Biochemist: This site on the molecular chaperone Hsp90, from an Oscillospiraceae bacterium, sets acidic side chains beside phenylalanines and a methionine. How does a nanobody accommodate both charge and grease?

The target is: MTAEKKNELVQAVLDAPSACPEFKECAKAYLEANEADKAEKAKILIAEAKEDISPIDGTIEFFASDMGKSFFGEEIAAQKLAHAKEIKAQGALYCDCPGCTAAKALIDNEEEFLA

The starting nanobody is: QVQLQESGGGLVQAGGSLRLSCAASGSTSRIKAMGWYRQAPGKEREFVAGIYSYGEIIYADSVKGRFTISRDNAKNTVYLQMNSLKPEDTAVYYCAVSLRRGHFYGLTVPSGIDYWGQGTQVTVSS

Backbone model:
């Protein structure tokens, strides 16, 4: 994997509105690191991606819950629940929001990203 | 593995207070969040309050303003201060630990919980 491709994967985290601040901090630390430190920052970023990604059943459970309705309102929670169920039926294993999409791209390419 | 030890439950009159404690031991460096659930007879386990390792605190709407969660990082212990207790707060209270944040606060749903305590009974008399 080229350095340019690695940076694209990491930039997707910073560009994701739904990525939490810690995930964005790890991504920024990677991009700002010198060559000697990039390998360690890459390992930290991958570990954070694995901690933040949402399995699709967890996403469904959250948007069906009272807490999901409290955070997003009933109408938006219902729309997100319906969407999560639809992509699960199509074979998705994870939430497809920008933050989870960026996390999945890093996790799926972990070996090449850390190489 | 994480082991959880709860304490502080009991019987209290409506309007009273209780303080629950949960100490975590074992592989605690991986804990992303700690919190409390409760289960009343004949009901599902429900989220009460949680605190993430980075300090973010979340409460269920039914307890906001009455309950306060706090953490002692040196002891890997979380506390739930329960004030202005009502009969509807009667339940078994479970300490809960999550090793993952998840995109939507995984602590707030049971599938996001990796370790559960044994539970402590809280009974609020009218």

Structural biologist: Every structure and binding effect here is computed, not measured. Numbering runs sequentially along each chain, and residues are the nanobody's unless assigned to the target. CDR3 supplies most of the starting interface. Each design is made from the best so far, the parent.

Biochemist: Is the F104Q, V109I design a poorer binder than the start?

Structural biologist: No, it is predicted to bind better and becomes the parent. In CDR3, Phe104 lies against target Phe62, Phe63 and Phe72, whereas Gln104 only grazes target Ser18. Ile109 keeps valine's contacts with target Glu61 and Phe62 and adds Gly58. That fuller packing may help, but neither mutation is isolated.

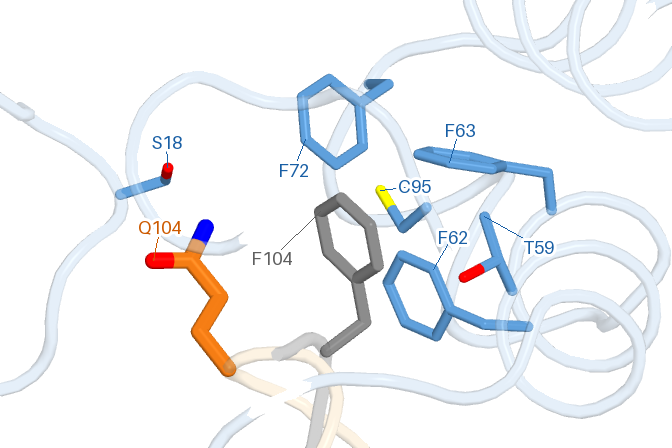
F104Q, old side chain gray and new orange, with target Ser18, Phe62, Phe63 and Phe72 in blue. Dashes in these pictures mark polar contacts in a single prediction; a bond that most other predictions lack is treated as absent in the text.

Biochemist: Does I109Y with S111R reduce binding?

Structural biologist: Yes, predicted binding falls sharply, and no reliable pose emerges. Tyrosine may crowd Ile109's place on the target helix, while arginine replaces a CDR3 serine that hydrogen-bonds to target Glu61.

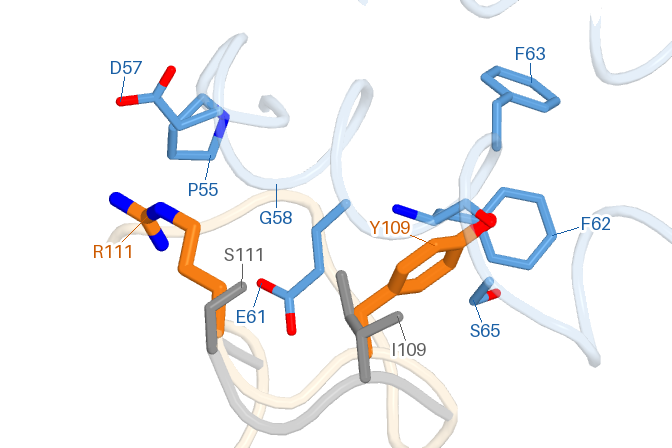
I109Y and S111R overlaid on the parent's pose, near target Gly58, Glu61 and Phe62.

Biochemist: Is I58R with I109L deleterious?

Structural biologist: Yes, severely in the prediction, which cannot place the nanobody confidently. Arginine brings charge where CDR2's Ile58 meets target Phe71, and leucine moves the branch point at 109. Either could be responsible.

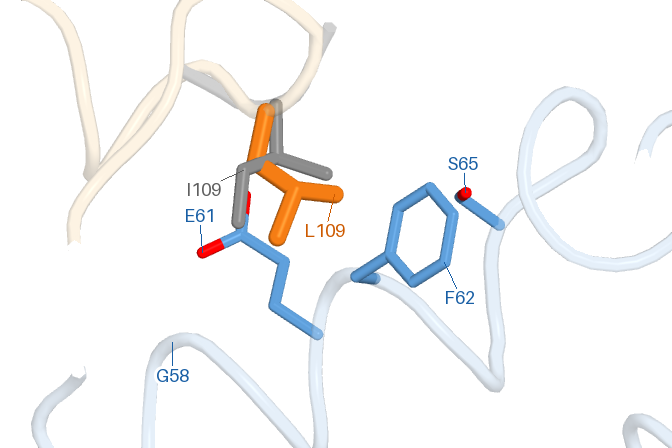
I109L overlaid on the parent's pose, near target Gly58, Glu61 and Phe62.

Biochemist: Following Y105W, how does the design compare with the parent?

Structural biologist: It is predicted to bind comparably, so the parent stays. Both CDR3 rings touch target Phe62, Phe71 and Phe72, so the larger one apparently adds little.

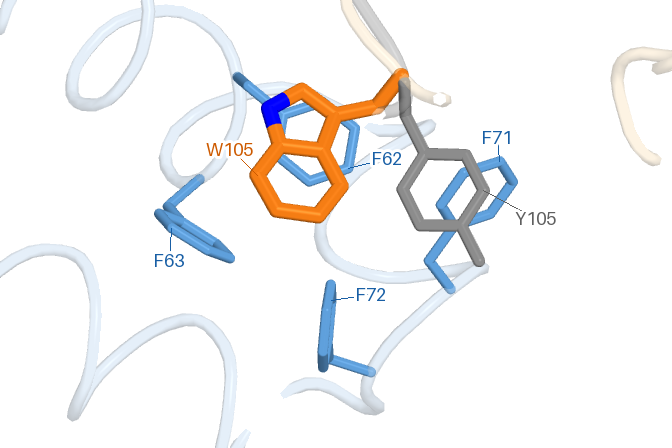
Y105W with target Phe62, Phe71 and Phe72.

Biochemist: After H103F, does binding go down?

Structural biologist: No, modelled binding stays level, and histidine remains. This CDR3 residue trades a backbone hydrogen bond to target Ser54 for one to Asp52, and packing against target Phe62 for Ala19, Asp52, Gly99 and Cys100, seemingly an even exchange.

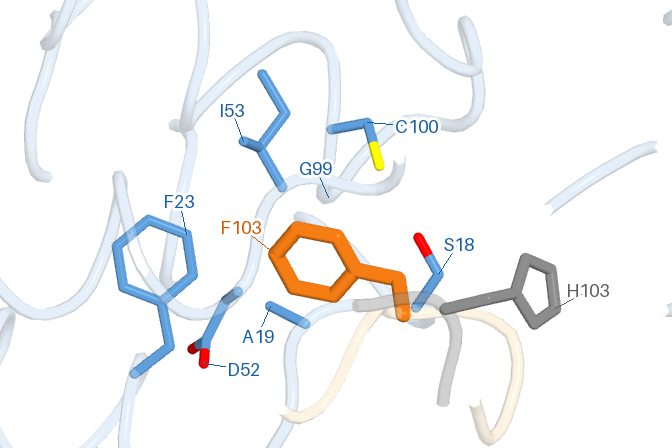
H103F with target Ala19, Asp52, Gly99 and Cys100.

Biochemist: Evaluate the effect of Y54W with P110R on affinity.

Structural biologist: No discernible effect is predicted, and neither is kept. In CDR2, Trp54 extends tyrosine's contact with target Pro21 to Cys20 and Glu22. In CDR3, Arg110 makes a backbone hydrogen bond to target Glu61, which proline only brushes. These added contacts leave the tie unexplained.

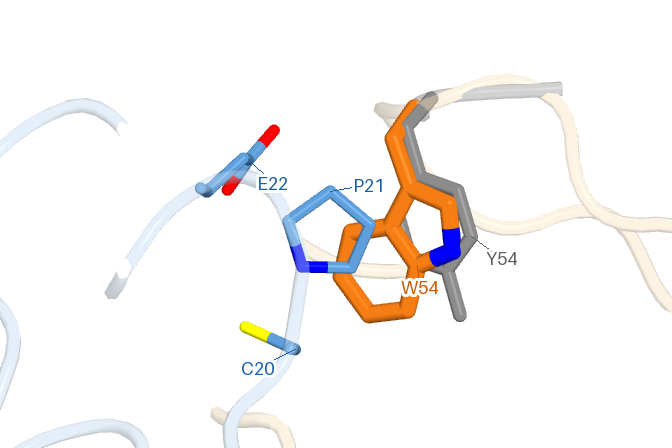
Y54W with target Cys20, Pro21 and Glu22.

Biochemist: Is the I109F design a poorer binder?

Structural biologist: Yes, far poorer by prediction, with no dependable pose. Ile109 sits against target Gly58, Glu61 and Phe62. A helical glycine offers only a shallow hollow, probably too small for a ring.

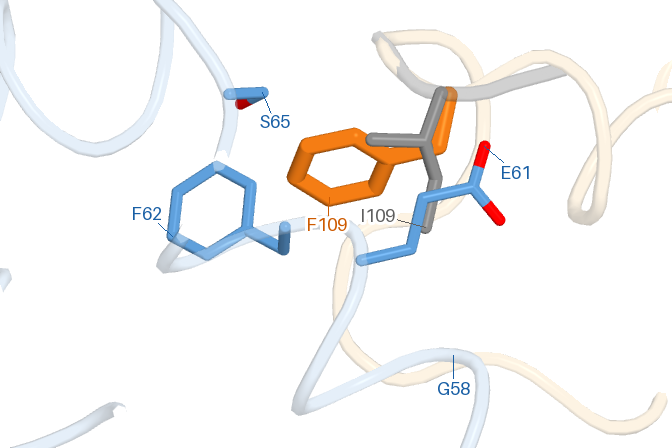
I109F overlaid on the parent's pose, near target Gly58, Glu61 and Phe62.

Biochemist: Does S53R with R101S reduce binding?

Structural biologist: No, predicted binding increases, and both carry forward. CDR3's Arg101 forms salt bridges with target Glu22 and Asp52; Ser101 hydrogen-bonds to both and to Glu48. CDR2's Arg53 loses serine's hydrogen bond to target Glu22 and scarcely reaches it. A small hydroxyl may fit the acidic cluster well, though the credit belongs to the pair.

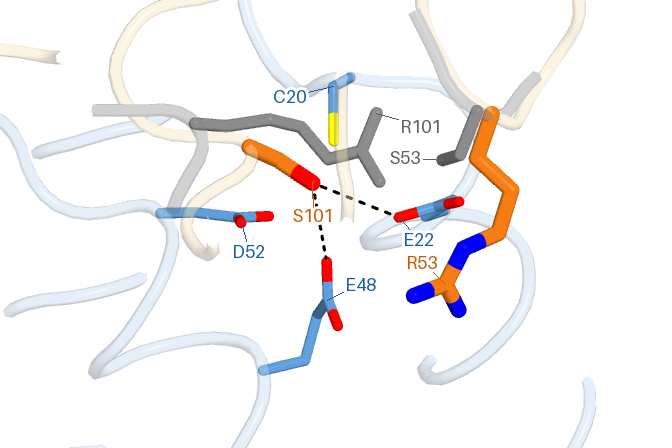
S53R and R101S with target Glu22, Glu48 and Asp52.

Biochemist: Is I109T deleterious?

Structural biologist: Yes, it is computed to be, and is dropped. Threonine still touches target Glu61 and Phe62 but loses Gly58. It branches like isoleucine, so its smaller size or polarity probably accounts for the cost.

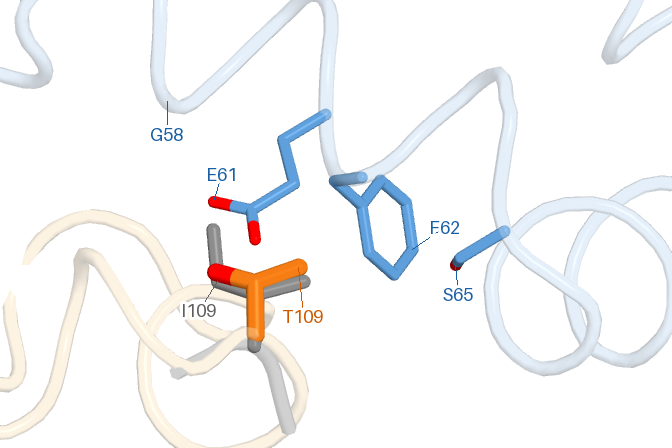
I109T with target Gly58, Glu61 and Phe62.

Biochemist: Following S101Y and T108L, how does binding compare?

Structural biologist: It is expected to be similar, so the parent stands. Tyr101 replaces serine's network with packing against target Cys20, Glu22 and Asp52, plus hydrogen bonds to target Glu22 and the Glu51 backbone. CDR3's Leu108 extends threonine's contact with target Met67 to Phe62 and Phe71. Broader contact brings no evident benefit.

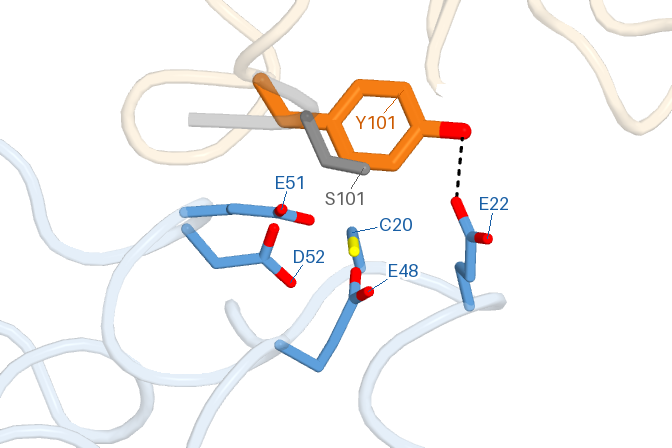
S101Y with target Cys20, Glu22, Glu51 and Asp52.

Biochemist: After Y54W alone, does binding go down?

Structural biologist: No, predicted binding goes up, giving a new parent. Tryptophan keeps target Pro21 and Glu22 and adds Cys20, while CDR1's Lys32 gains a salt bridge to target Asp52. The broader ring plausibly covers this patch better. Its earlier tie involves P110R and a different parent, either of which might mask the benefit.

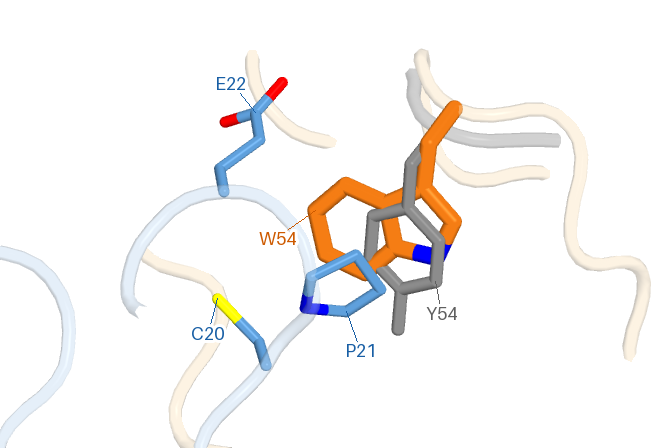
Y54W beside target Cys20, Pro21 and Glu22.

Biochemist: Evaluate Y105E with T108I.

Structural biologist: Computed affinity decreases, and both are discarded. Glu105 still meets target Phe62, and Ile108 reaches beyond target Met67 to Phe62 and Phe71, but Arg100 and His103 lose some packing. A carboxylate is probably unwelcome against an aromatic patch bordered by acids, although its effect is not isolated.

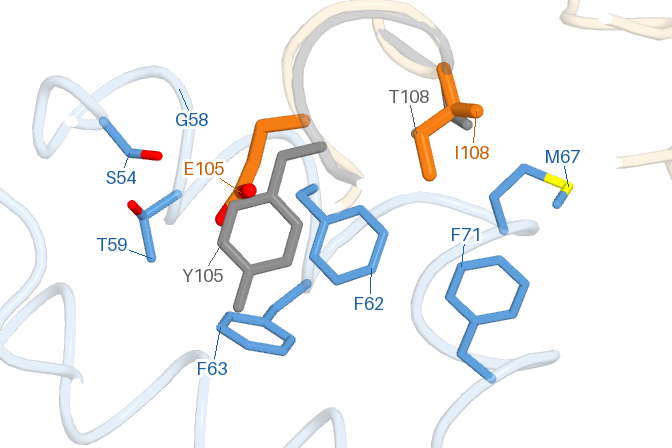
Y105E and T108I with target Phe62, Met67 and Phe71.

Biochemist: Is the H103S design a poorer binder?

Structural biologist: No, it is modelled as equivalent, and the parent stays. Histidine rests against target Ser18, Cys97 and Cys100, while serine merely skims target Asp52 and Ser54. That packing seems dispensable.

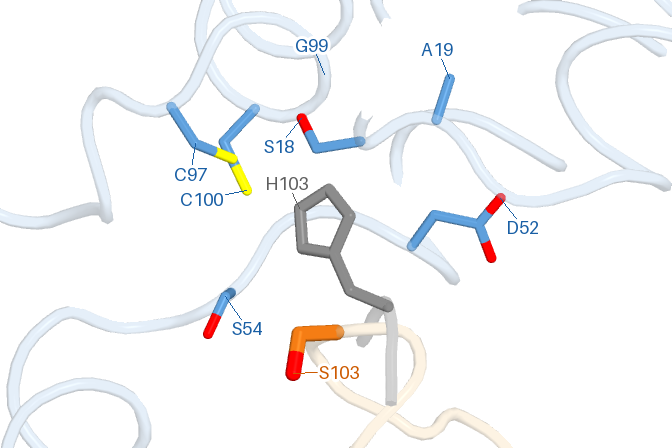
H103S with target Ser18, Asp52, Ser54, Cys97 and Cys100.

Biochemist: Does R100Y reduce binding?

Structural biologist: No, predicted binding holds, without displacing the parent. Both side chains lean on target Glu51, suggesting that this CDR3 position does not need a charge.

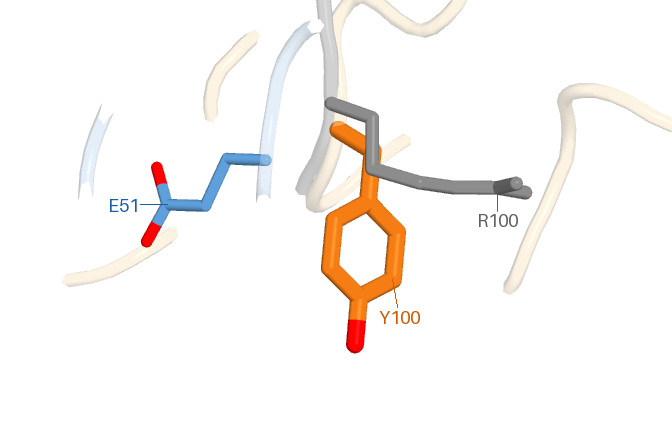
R100Y with target Glu51.

Biochemist: Is Y105F with T108R deleterious?

Structural biologist: Yes, the predicted loss is large. Phe105 retains target Phe62, Arg108 touches target Phe62 as well as Met67, and Ile58 loses target Phe71. Burying charge among hydrophobic groups is a likely cost, but the missing tyrosine hydroxyl could also matter.

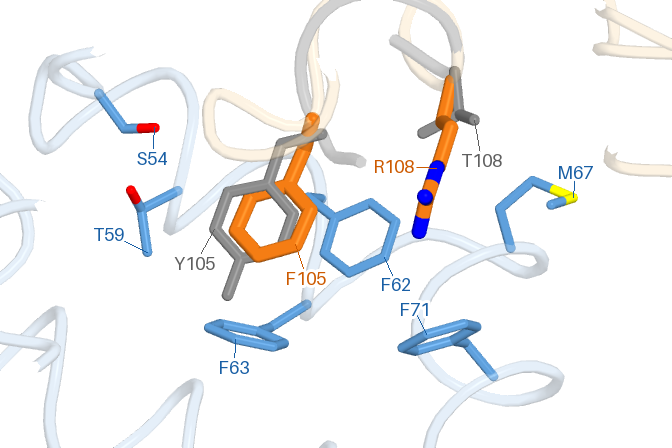
Y105F and T108R with target Phe62, Met67 and Phe71.

Biochemist: Following K32S and S101G, how does the design compare?

Structural biologist: It is predicted to bind worse and is set aside. Lys32 forms salt bridges with target Glu22, Glu48, Glu51 and Asp52, whereas Ser32 makes no lasting contact. Gly101 swaps serine's hydrogen bond to target Asp52 for backbone bonding to target Glu51, and the pose shifts. Arg100 now pairs with target Glu22 and Glu48, apparently without making up for the losses.

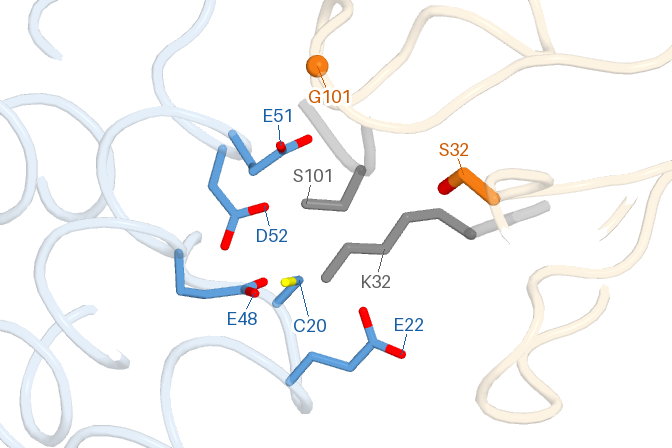
K32S and S101G with target Glu22, Glu48, Glu51 and Asp52.

Biochemist: After I109M, does binding go down?

Structural biologist: Yes, modelled binding declines, so isoleucine stays. Methionine keeps target Glu61 and Phe62 but exchanges Gly58 for Ser65, and Lys32 loses its bridge to target Asp52. Hydrophobicity seems insufficient without a matching shape.

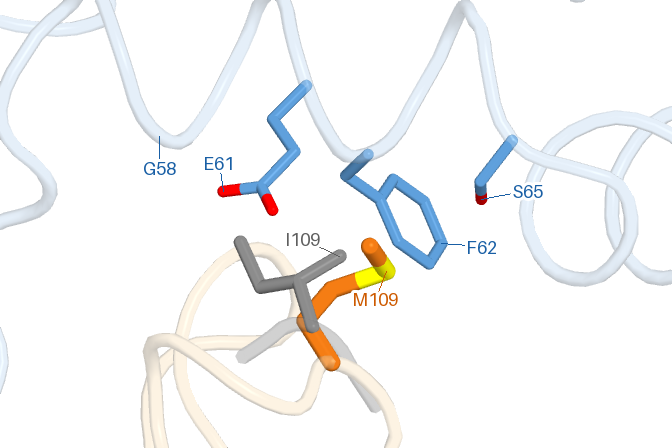
I109M with target Gly58, Glu61, Phe62 and Ser65.

Biochemist: Evaluate R100N with I109H.

Structural biologist: Predicted affinity drops steeply, with a pose too uncertain to read. The parent's Arg100 contacts target Glu51, and Ile109 covers target Gly58. Given I109F, the histidine ring is the likelier cause, though asparagine may contribute.

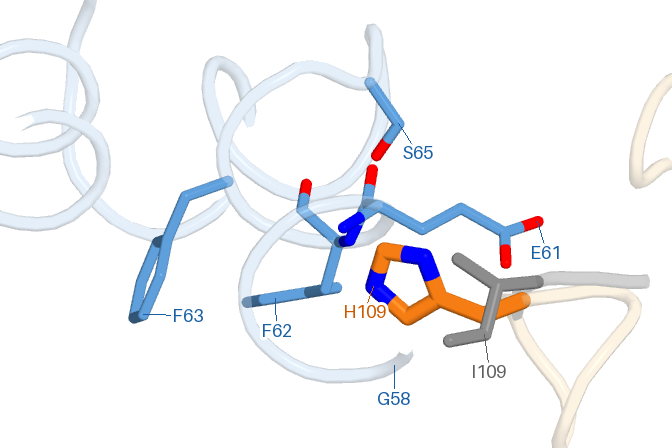
I109H overlaid on the parent's pose, near target Gly58, Glu61 and Phe62.

Biochemist: Which design is best overall?

Structural biologist: The one carrying S53R, Y54W, R101S, F104Q and V109I. It is predicted to bind far better than the start, with moderate confidence in its interface.

Its sequence is: QVQLQESGGGLVQAGGSLRLSCAASGSTSRIKAMGWYRQAPGKEREFVAGIYRWGEIIYADSVKGRFTISRDNAKNTVYLQMNSLKPEDTAVYYCAVSLRSGHQYGLTIPSGIDYWGQGTQVTVSS

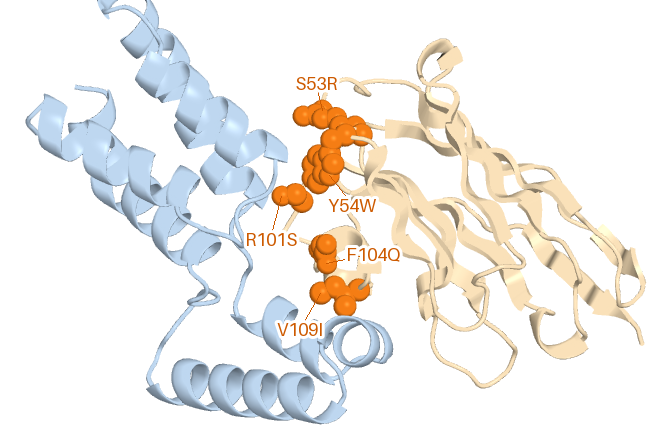
The final complex, target pale blue and nanobody pale orange, with mutated side chains as orange spheres.

Biochemist: What does this target want from a binder?

Structural biologist: The predictions favor a compact, beta-branched hydrophobe, isoleucine, at 109 against target Gly58, Glu61 and Phe62, and a broad ring at 54 over target Cys20 and Pro21. At the acidic cluster they favor cations and hydrogen-bond donors, namely Lys32, Arg53 and Ser101, though that evidence comes from paired mutations. Uncharged Phe47, Ile58, Tyr105 and Thr108 cover the target's Phe62, Met67 and Phe71 patch, while positions 100 and 103 tolerate some variety.

They disfavor rings, methionine or threonine at 109 and, judging from pairs, charge at 58, 105 or 108 and the joint removal of Lys32 and Ser101.